The target is a DUF3572 domain-containing protein from Hyphomicrobiales, possibly a single domain of it, with this sequence: MNSSEETAIAILGWLANEPELLGRFLALTGTDPSSLRHAAADPGFLAGVVDFLMGHEPTLLAFCAATGTRPEDVVRAHAVLSGPDNPGDF

Its site is mostly helical, and the starting design against it is an 86-residue helical minibinder: MSPEFARALFERLKEVLKALVVDLAEELREAQAEGSVSDTVRTVFRIFEALFGGIEEAIGGSPDRRVQELLREFRRLRREFKKFLQ

Predicted structure:
Amino acid sequence: MNSSEETAIAILGWLANEPELLGRFLALTGTDPSSLRHAAADPGFLAGVVDFLMGHEPTLLAFCAATGTRPEDVVRAHAVLSGPDNPGDF
Amino acid sequence: MSPEFARALFERLKEVLKALVVDLAEELREAQAEGSVSDTVRTVFRIFEALFGGIEEAIGGSPDRRVQELLREFRRLRREFKKFLQ
Repeated sequence: MNSSEETAIAILGWLANEPELLGRFLALTGTDPSSLRHAAADPGFLAGVVDFLMGHEPTLLAFCAATGTRPEDVVRAHAVLSGPDNPGDF
Repeated sequence: MSPEFARALFERLKEVLKALVVDLAEELREAQAEGSVSDTVRTVFRIFEALFGGIEEAIGGSPDRRVQELLREFRRLRREFKKFLQ
């Protein structure tokens, strides 16, 4: 598992430990209990986790403060996880 | 956080926890039948573990007996699934 996937899973675990945020993530992504297995198997799922965090700056900063993660590392993880259009350098 | 929102969130997390148990049991059955797990299934399992960890911290102290039963079942299934990852 690469560092971008590890970052996304760390975000997910942090969101899940913040019940209000987890509820918002699930509602926003349309992930209901009956589709969770299929959603988690989707290659874009982890990119979606990072995208959720990036979409609300106060939440992003709270995660970074809680975990020692730099905001730029979150942005990089999103770029890597989002697929073929991530050159990594620009 | 309002009491009404907290109660709705609790019920939502309990539904997710139930889904995690059902889905992990299904993944375990497929792993047993095939004798191996794919990289995709390994990622799904890690996602399930991350969700479980947060839900356990959020509602694991609840006196709700169904919550406690679901937590225990997930832990059992997780232990069994990890044998396929060694």

On the target, Ile9, Leu12, Leu22, Leu36, Ala40, Phe45 and Leu46 form a nonpolar surface. Gly13, Ala16, Asn17, Pro19 and Glu20 line one part of the site, and Pro33 and Arg37 another. The binder meets these residues with its first two helices. All structures are computed, and each mutation's effect on binding is a model's estimate rather than a measurement.

The first mutant, G54A+E57A, has greatly reduced predicted binding compared with the starting design. Before the change, Gly54 and Glu57 on the binder's second helix make only faint contact, the glycine with target Gly13, Ala16 and Asn17, and the glutamate with Asn17. The mutant cannot be placed reliably on the target. Even a methyl group at position 54 may crowd the target helix, although the two mutations are not tested separately.

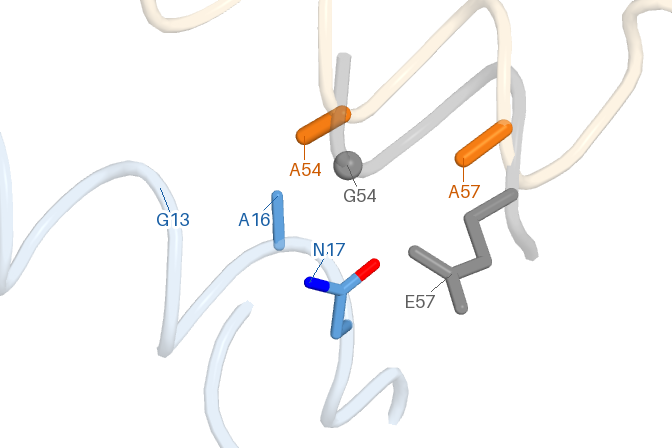
G54A+E57A beside target Gly13, Ala16 and Asn17, with old side chains in gray, new ones in orange and target residues in blue. The close-ups each come from a single predicted structure, whose polar contacts are dashed; the text follows the consensus of the predictions, so the two can differ.

E26D is expected to give a weaker binder. Glu26, on the binder's first helix, rests against target Arg37, whereas aspartate hardly reaches it. Contacts also shift elsewhere, with binder Thr40 leaving target Ala41. Because the charge is kept, the shorter reach is the likely cause.

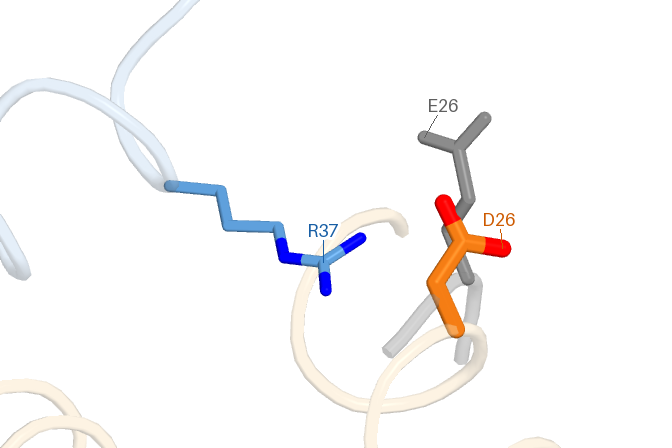
E26D next to target Arg37.

L13R+V44L+G54P is predicted to destabilize the complex severely. In the starting design, binder Leu13 lies against target Pro19 and Leu22, and binder Val44 against target Ala40 and Ala41. The mutant yields no trustworthy bound structure. A charge in a nonpolar contact, a larger side chain against the alanines and a proline within a helix could each contribute.

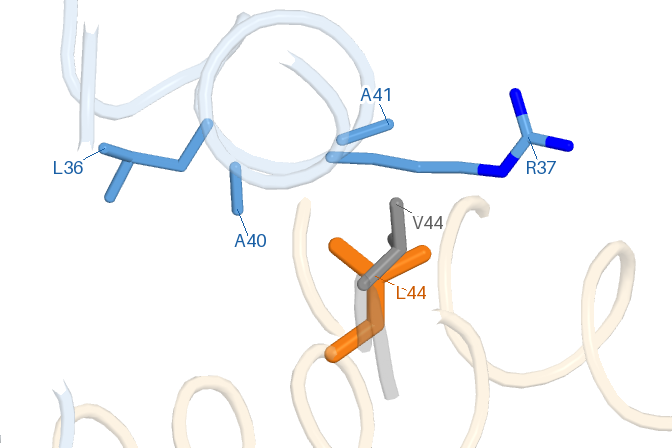
V44L among target Leu36, Arg37, Ala40 and Ala41.

With L9N, predicted binding is improved. Leu9 on the binder's first helix touches target Pro19, while the asparagine instead forms a hydrogen bond to the backbone of target Glu20. Binder Val16 also gains contact with target Leu22. A small amide appears to suit this spot, where the target's backbone is accessible. This mutant becomes the best design so far, and L9N is carried forward.

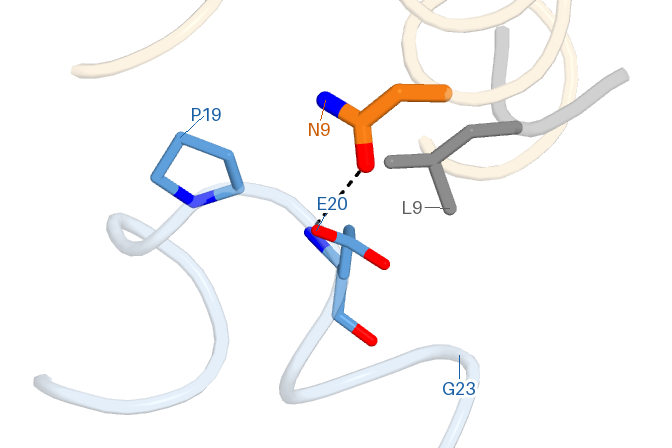
L9N near target Pro19, Glu20 and Gly23.

Adding V44I+G54Y+E57L gives what is expected to be a much weaker binder. No reliable complex emerges to show what becomes of the contacts of binder Val44 with target Ala40 and Ala41, or of binder Glu57 with target Asn17. A tyrosine probably lacks room where the binder's glycine approaches the target helix, but its effect is not isolated.

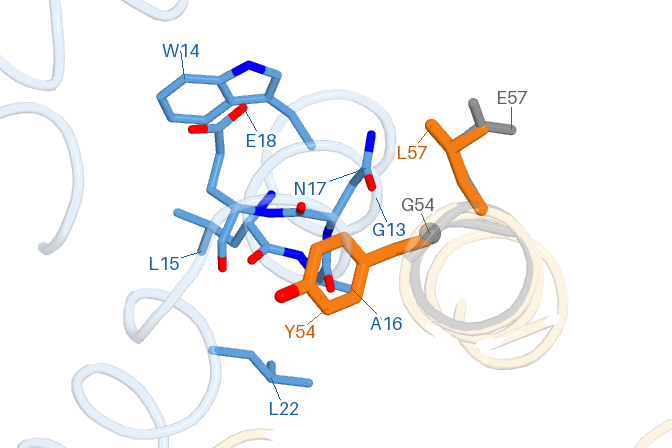
G54Y+E57L laid onto the earlier design's pose, with target Gly13, Ala16, Asn17 and their neighbors.

Predicted binding is also sharply reduced by F5Y+L13F+I47R. In the best design so far, binder Ile47 sits among target Leu12, Ala40, Phe45 and Leu46, while binder Phe5 touches target Glu20 and binder Leu13 makes only glancing contact. The mutant has no dependable placement. Burying arginine in that hydrophobic pocket is the most plausible cost, though the aromatic changes may add to it.

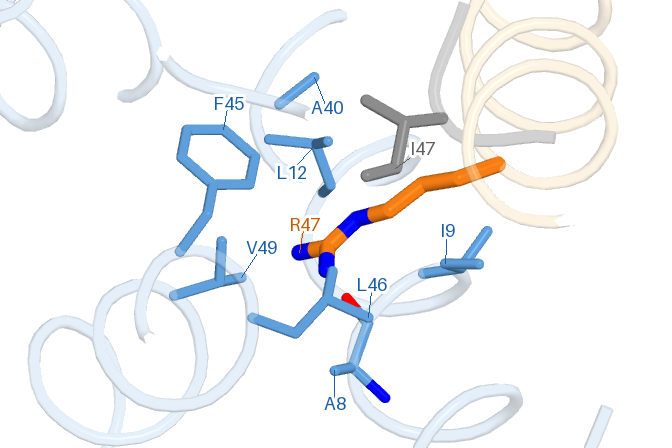
I47R laid onto the earlier design's pose, with target residues including Leu12, Ala40, Phe45 and Leu46.

R46K+A50T, on the second helix, is predicted to destabilize the complex. The lysine keeps the arginine's contact with target Met1 and adds target Ile9, while binder position 50 moves from target Ile9 to Leu12. Some packing is gained elsewhere, but binder Asn9 loses its hydrogen bond and binder Val16 leaves target Leu22. The branched threonine may shift how the binder sits, though either mutation could be responsible.

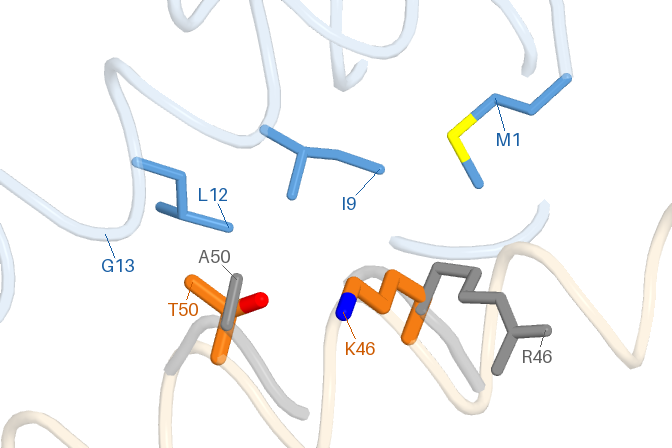
R46K+A50T with target Met1, Ile9, Leu12 and Gly13.

The E27Q+E30Y+A58W mutant is expected to be a far weaker binder. Binder Glu27 and Glu30 both form salt bridges with target Arg37; the glutamine merely leans on it, and the tyrosine finds no lasting partner. Binder Ala58 makes a backbone hydrogen bond to target Asn17, whereas tryptophan lies on target Pro19. Lost charge pairing and added bulk may both matter.

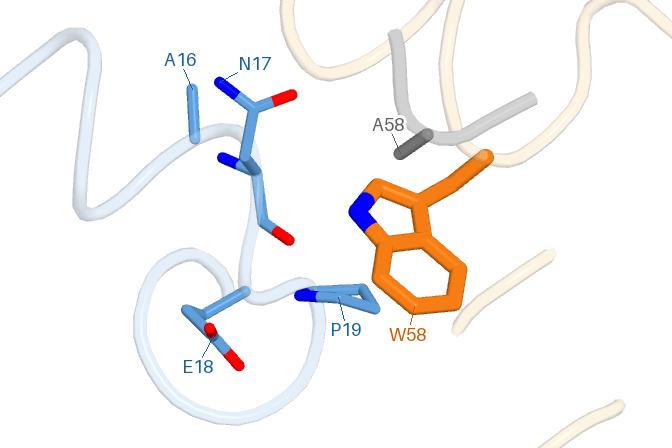
A58W beside target Ala16, Asn17, Glu18 and Pro19.

F5Q+E27M is predicted to stabilize the complex. Binder Gln5 only grazes target Glu20, where the phenylalanine had packed, and binder Met1 now reaches that glutamate. Binder Met27 trades a salt bridge for packing against target Arg37, and binder Glu26 takes up a salt bridge with it. The arginine may be well served by a flexible nonpolar neighbor alongside the acids, but neither mutation is tested alone. Both are carried forward in the best design so far.

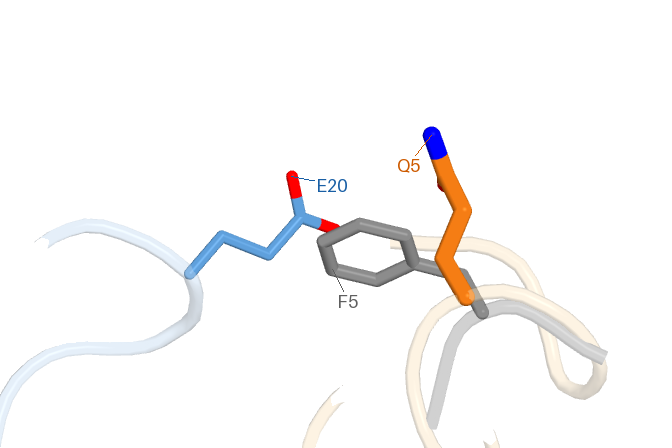
F5Q next to target Glu20.

T40I leaves predicted binding essentially unchanged. Threonine and isoleucine at this position on the binder's second helix both touch target Ala41, suggesting that neither the hydroxyl nor extra nonpolar surface matters much. The mutation is not kept.

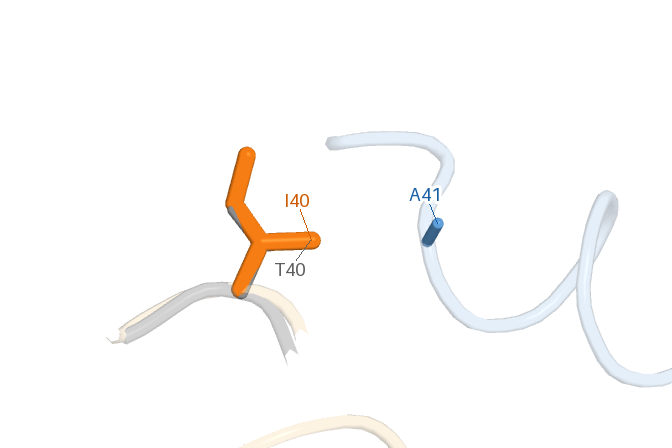
T40I next to target Ala41.

With R46N+F48Y+A58L, predicted binding is reduced. Binder Asn46 still touches target Met1. Where binder Phe48 lay against target Arg37, tyrosine hydrogen-bonds to that residue's backbone and contacts target Leu36. Binder Leu58 stays against target Asn17 but loses the alanine's backbone hydrogen bond, which binder Gly54 now supplies. These exchanges do not clearly account for the decline.

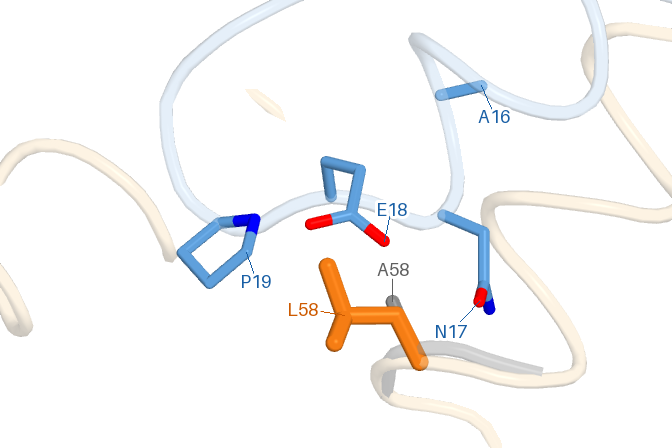
A58L beside target Ala16, Asn17, Glu18 and Pro19.

L51M on its own is expected to make a weaker binder. Leu51 on the binder's second helix contacts target Leu12 and Leu22, while methionine contacts target Leu12 and Leu36. On the first helix, binder Met1 loses target Pro19 and Glu20, and binder Asn9 swaps its hydrogen bond for contact with target Pro19. In this background, the longer side chain may reseat the binder without enough new packing to compensate.

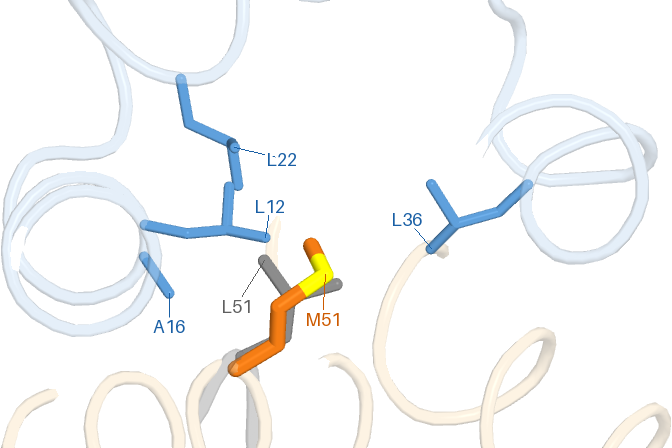
L51M among target Leu12, Ala16, Leu22 and Leu36.

R12W+T40I+G54S is predicted to destabilize the complex markedly. Binder position 12 moves from target Gly23 to Leu26 and Pro33, and binder Ile40 stays on target Ala41. Binder Ser54 presses against target Gly13 and Ala16 and hydrogen-bonds to the Gly13 backbone, while binder Asn9 loses its own hydrogen bond. Since T40I alone is neutral, suspicion falls on the tryptophan or the serine, whose new contacts may reflect crowding.

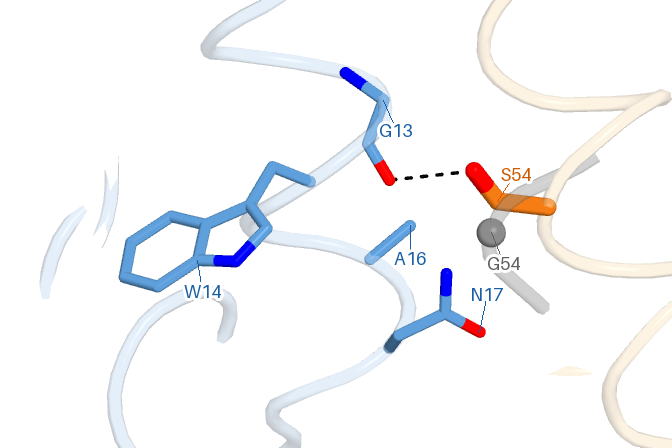
G54S with target Gly13, Trp14, Ala16 and Asn17.

For V16L+D23E+G54A, predicted binding is greatly reduced. Binder Val16 fits against target Leu22 and Pro33, but the larger leucine only brushes them. Binder Glu23 still touches target Arg37 but lacks the aspartate's hydrogen bond to its backbone, and binder Ala54 now bears on target Ala16. Each mutation adds just one carbon, which suggests a tight fit without showing which addition costs most.

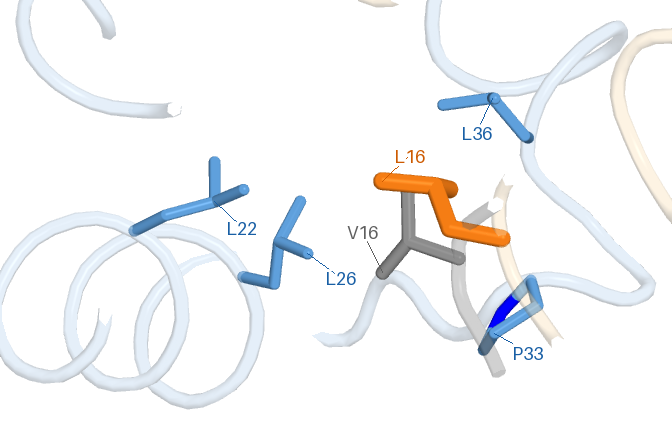
V16L among target Leu22, Leu26, Pro33 and Leu36.

A much weaker binder is expected from M27W+V41Y. Tryptophan contacts target Arg37 as the methionine does, and tyrosine lies on target Arg37 and Ala41, where binder Val41 hardly touched the arginine. Binder Glu26 loses its salt bridge to that arginine, while binder Asp23 gains one. The large rings may disturb the arrangement of charges around it.

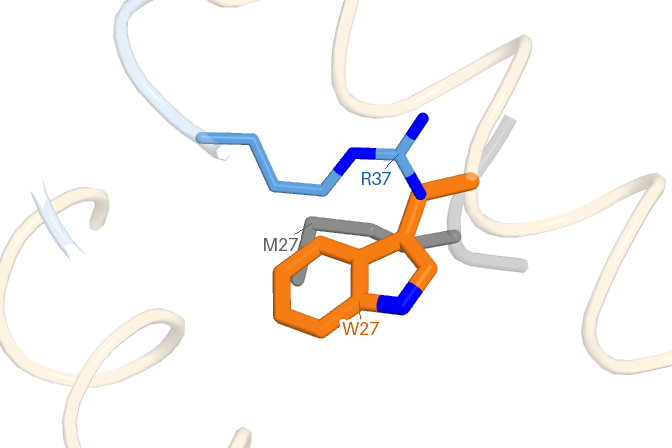
M27W next to target Arg37.

R12F+L51M+E57Q improves predicted binding. Binder Arg12 touches only target Gly23, whereas phenylalanine covers target Pro19, Leu22 and Gly23. Binder Met51 keeps the leucine's contacts with target Leu12 and Leu22 and adds Leu36, and binder Gln57 remains on target Asn17. Binder Gln5 gains a hydrogen bond to target Glu20 as binder Asn9 gives up its own and settles on target Pro19. Because L51M alone is unfavorable, the gain probably comes from its companions or from the combination, with the phenylalanine the likeliest contributor. All three mutations join the best design so far.

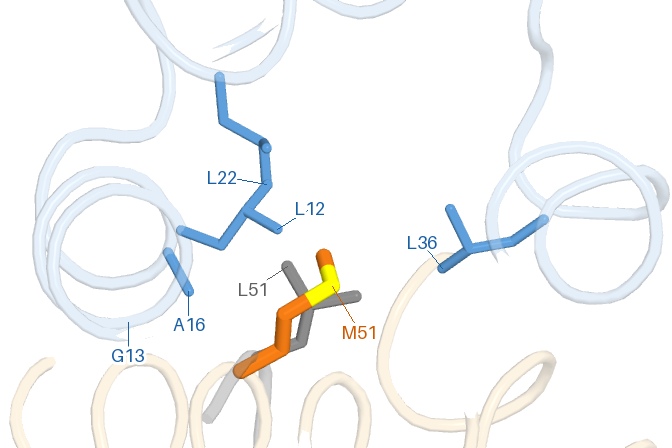
L51M with target Leu12, Gly13, Ala16, Leu22 and Leu36.

Predicted binding is about the same after E15A+K83R. Binder Glu15 rests on target Pro33, and alanine keeps only a trace of that contact, apparently at little cost. Position 83, on the binder's third helix, has no persistent contact with either side chain. Neither mutation is retained.

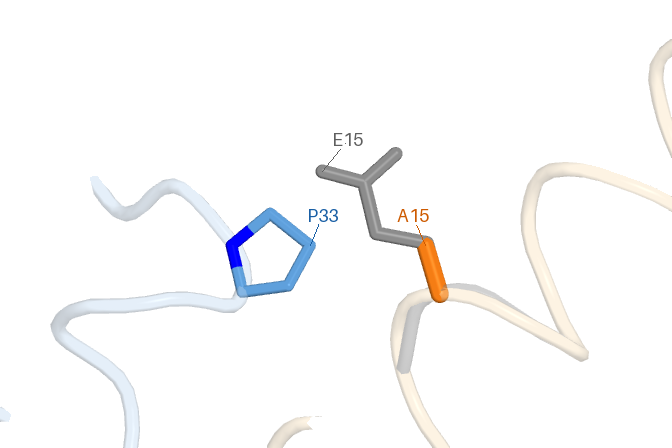
E15A next to target Pro33.

F12V+E15M is predicted to destabilize the complex strongly. Valine loses all the contacts of binder Phe12 with target Pro19, Leu22 and Gly23, while binder Met15 keeps the glutamate's contact with target Pro33. Binder Val16 also leaves that proline, and binder Met51 leaves target Leu22. Given the apparent tolerance at position 15, the missing ring is the probable cause, and it may also support the neighboring packing.

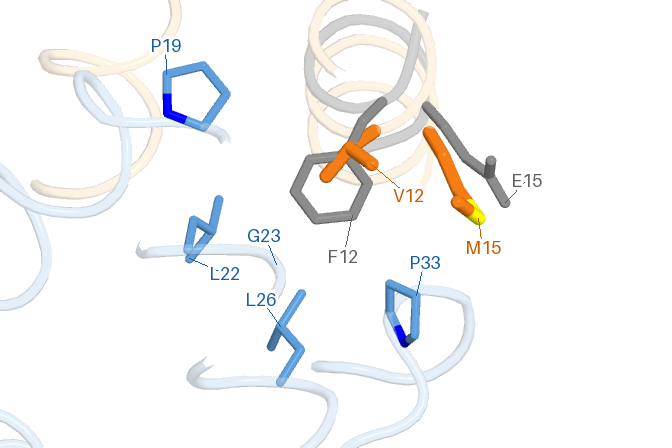
F12V+E15M with target Pro19, Leu22, Gly23, Leu26 and Pro33.

The best design overall carries F5Q+L9N+R12F+E27M+L51M+E57Q. It has a confidently modelled interface and is expected to be a far stronger binder than the starting design. Its sequence is: MSPEQARANFEFLKEVLKALVVDLAEMLREAQAEGSVSDTVRTVFRIFEAMFGGIEQAIGGSPDRRVQELLREFRRLRREFKKFLQ

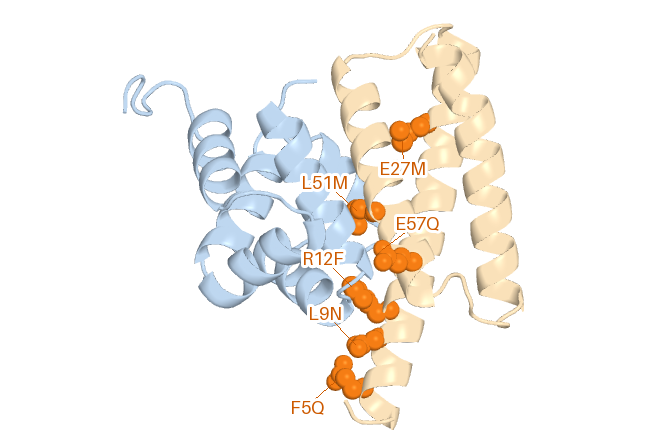
The whole final complex, with the target in pale blue, the binder in pale orange and side chains that differ from the start as orange spheres.

Against this target, the predictions favor a nonpolar center with closely fitted side chains. Binder Ile47 fills the pocket of target Ile9, Leu12, Ala40, Phe45 and Leu46, flanked by binder Val44, Phe48 and a small Ala50. Phenylalanine at binder position 12 covers target Pro19, Leu22 and Gly23, while the mutants carrying valine or tryptophan there fare much worse. Methionine at position 51 is favored only in the company of binder Phe12 and Gln57.

Around target Arg37, the favored arrangement is binder Asp23 bonding to the backbone, full-length glutamates at positions 26 and 30 pairing with the charge, and a flexible Met27 alongside. Near target Pro19 and Glu20, the predictions favor asparagine at binder position 9 and, less certainly, glutamine at position 5. Binder positions 15, 40 and 83 appear tolerant.

Opposite target Gly13, Ala16 and Asn17, the predictions favor keeping the binder small, with Gly54 and Ala58. Every mutant that replaces the glycine has much weaker predicted binding, although each also carries other mutations. The changes to avoid, by inference, are added bulk at these positions, a charge in the hydrophobic pocket, a shortened acid at position 26 and extra large rings crowding target Arg37.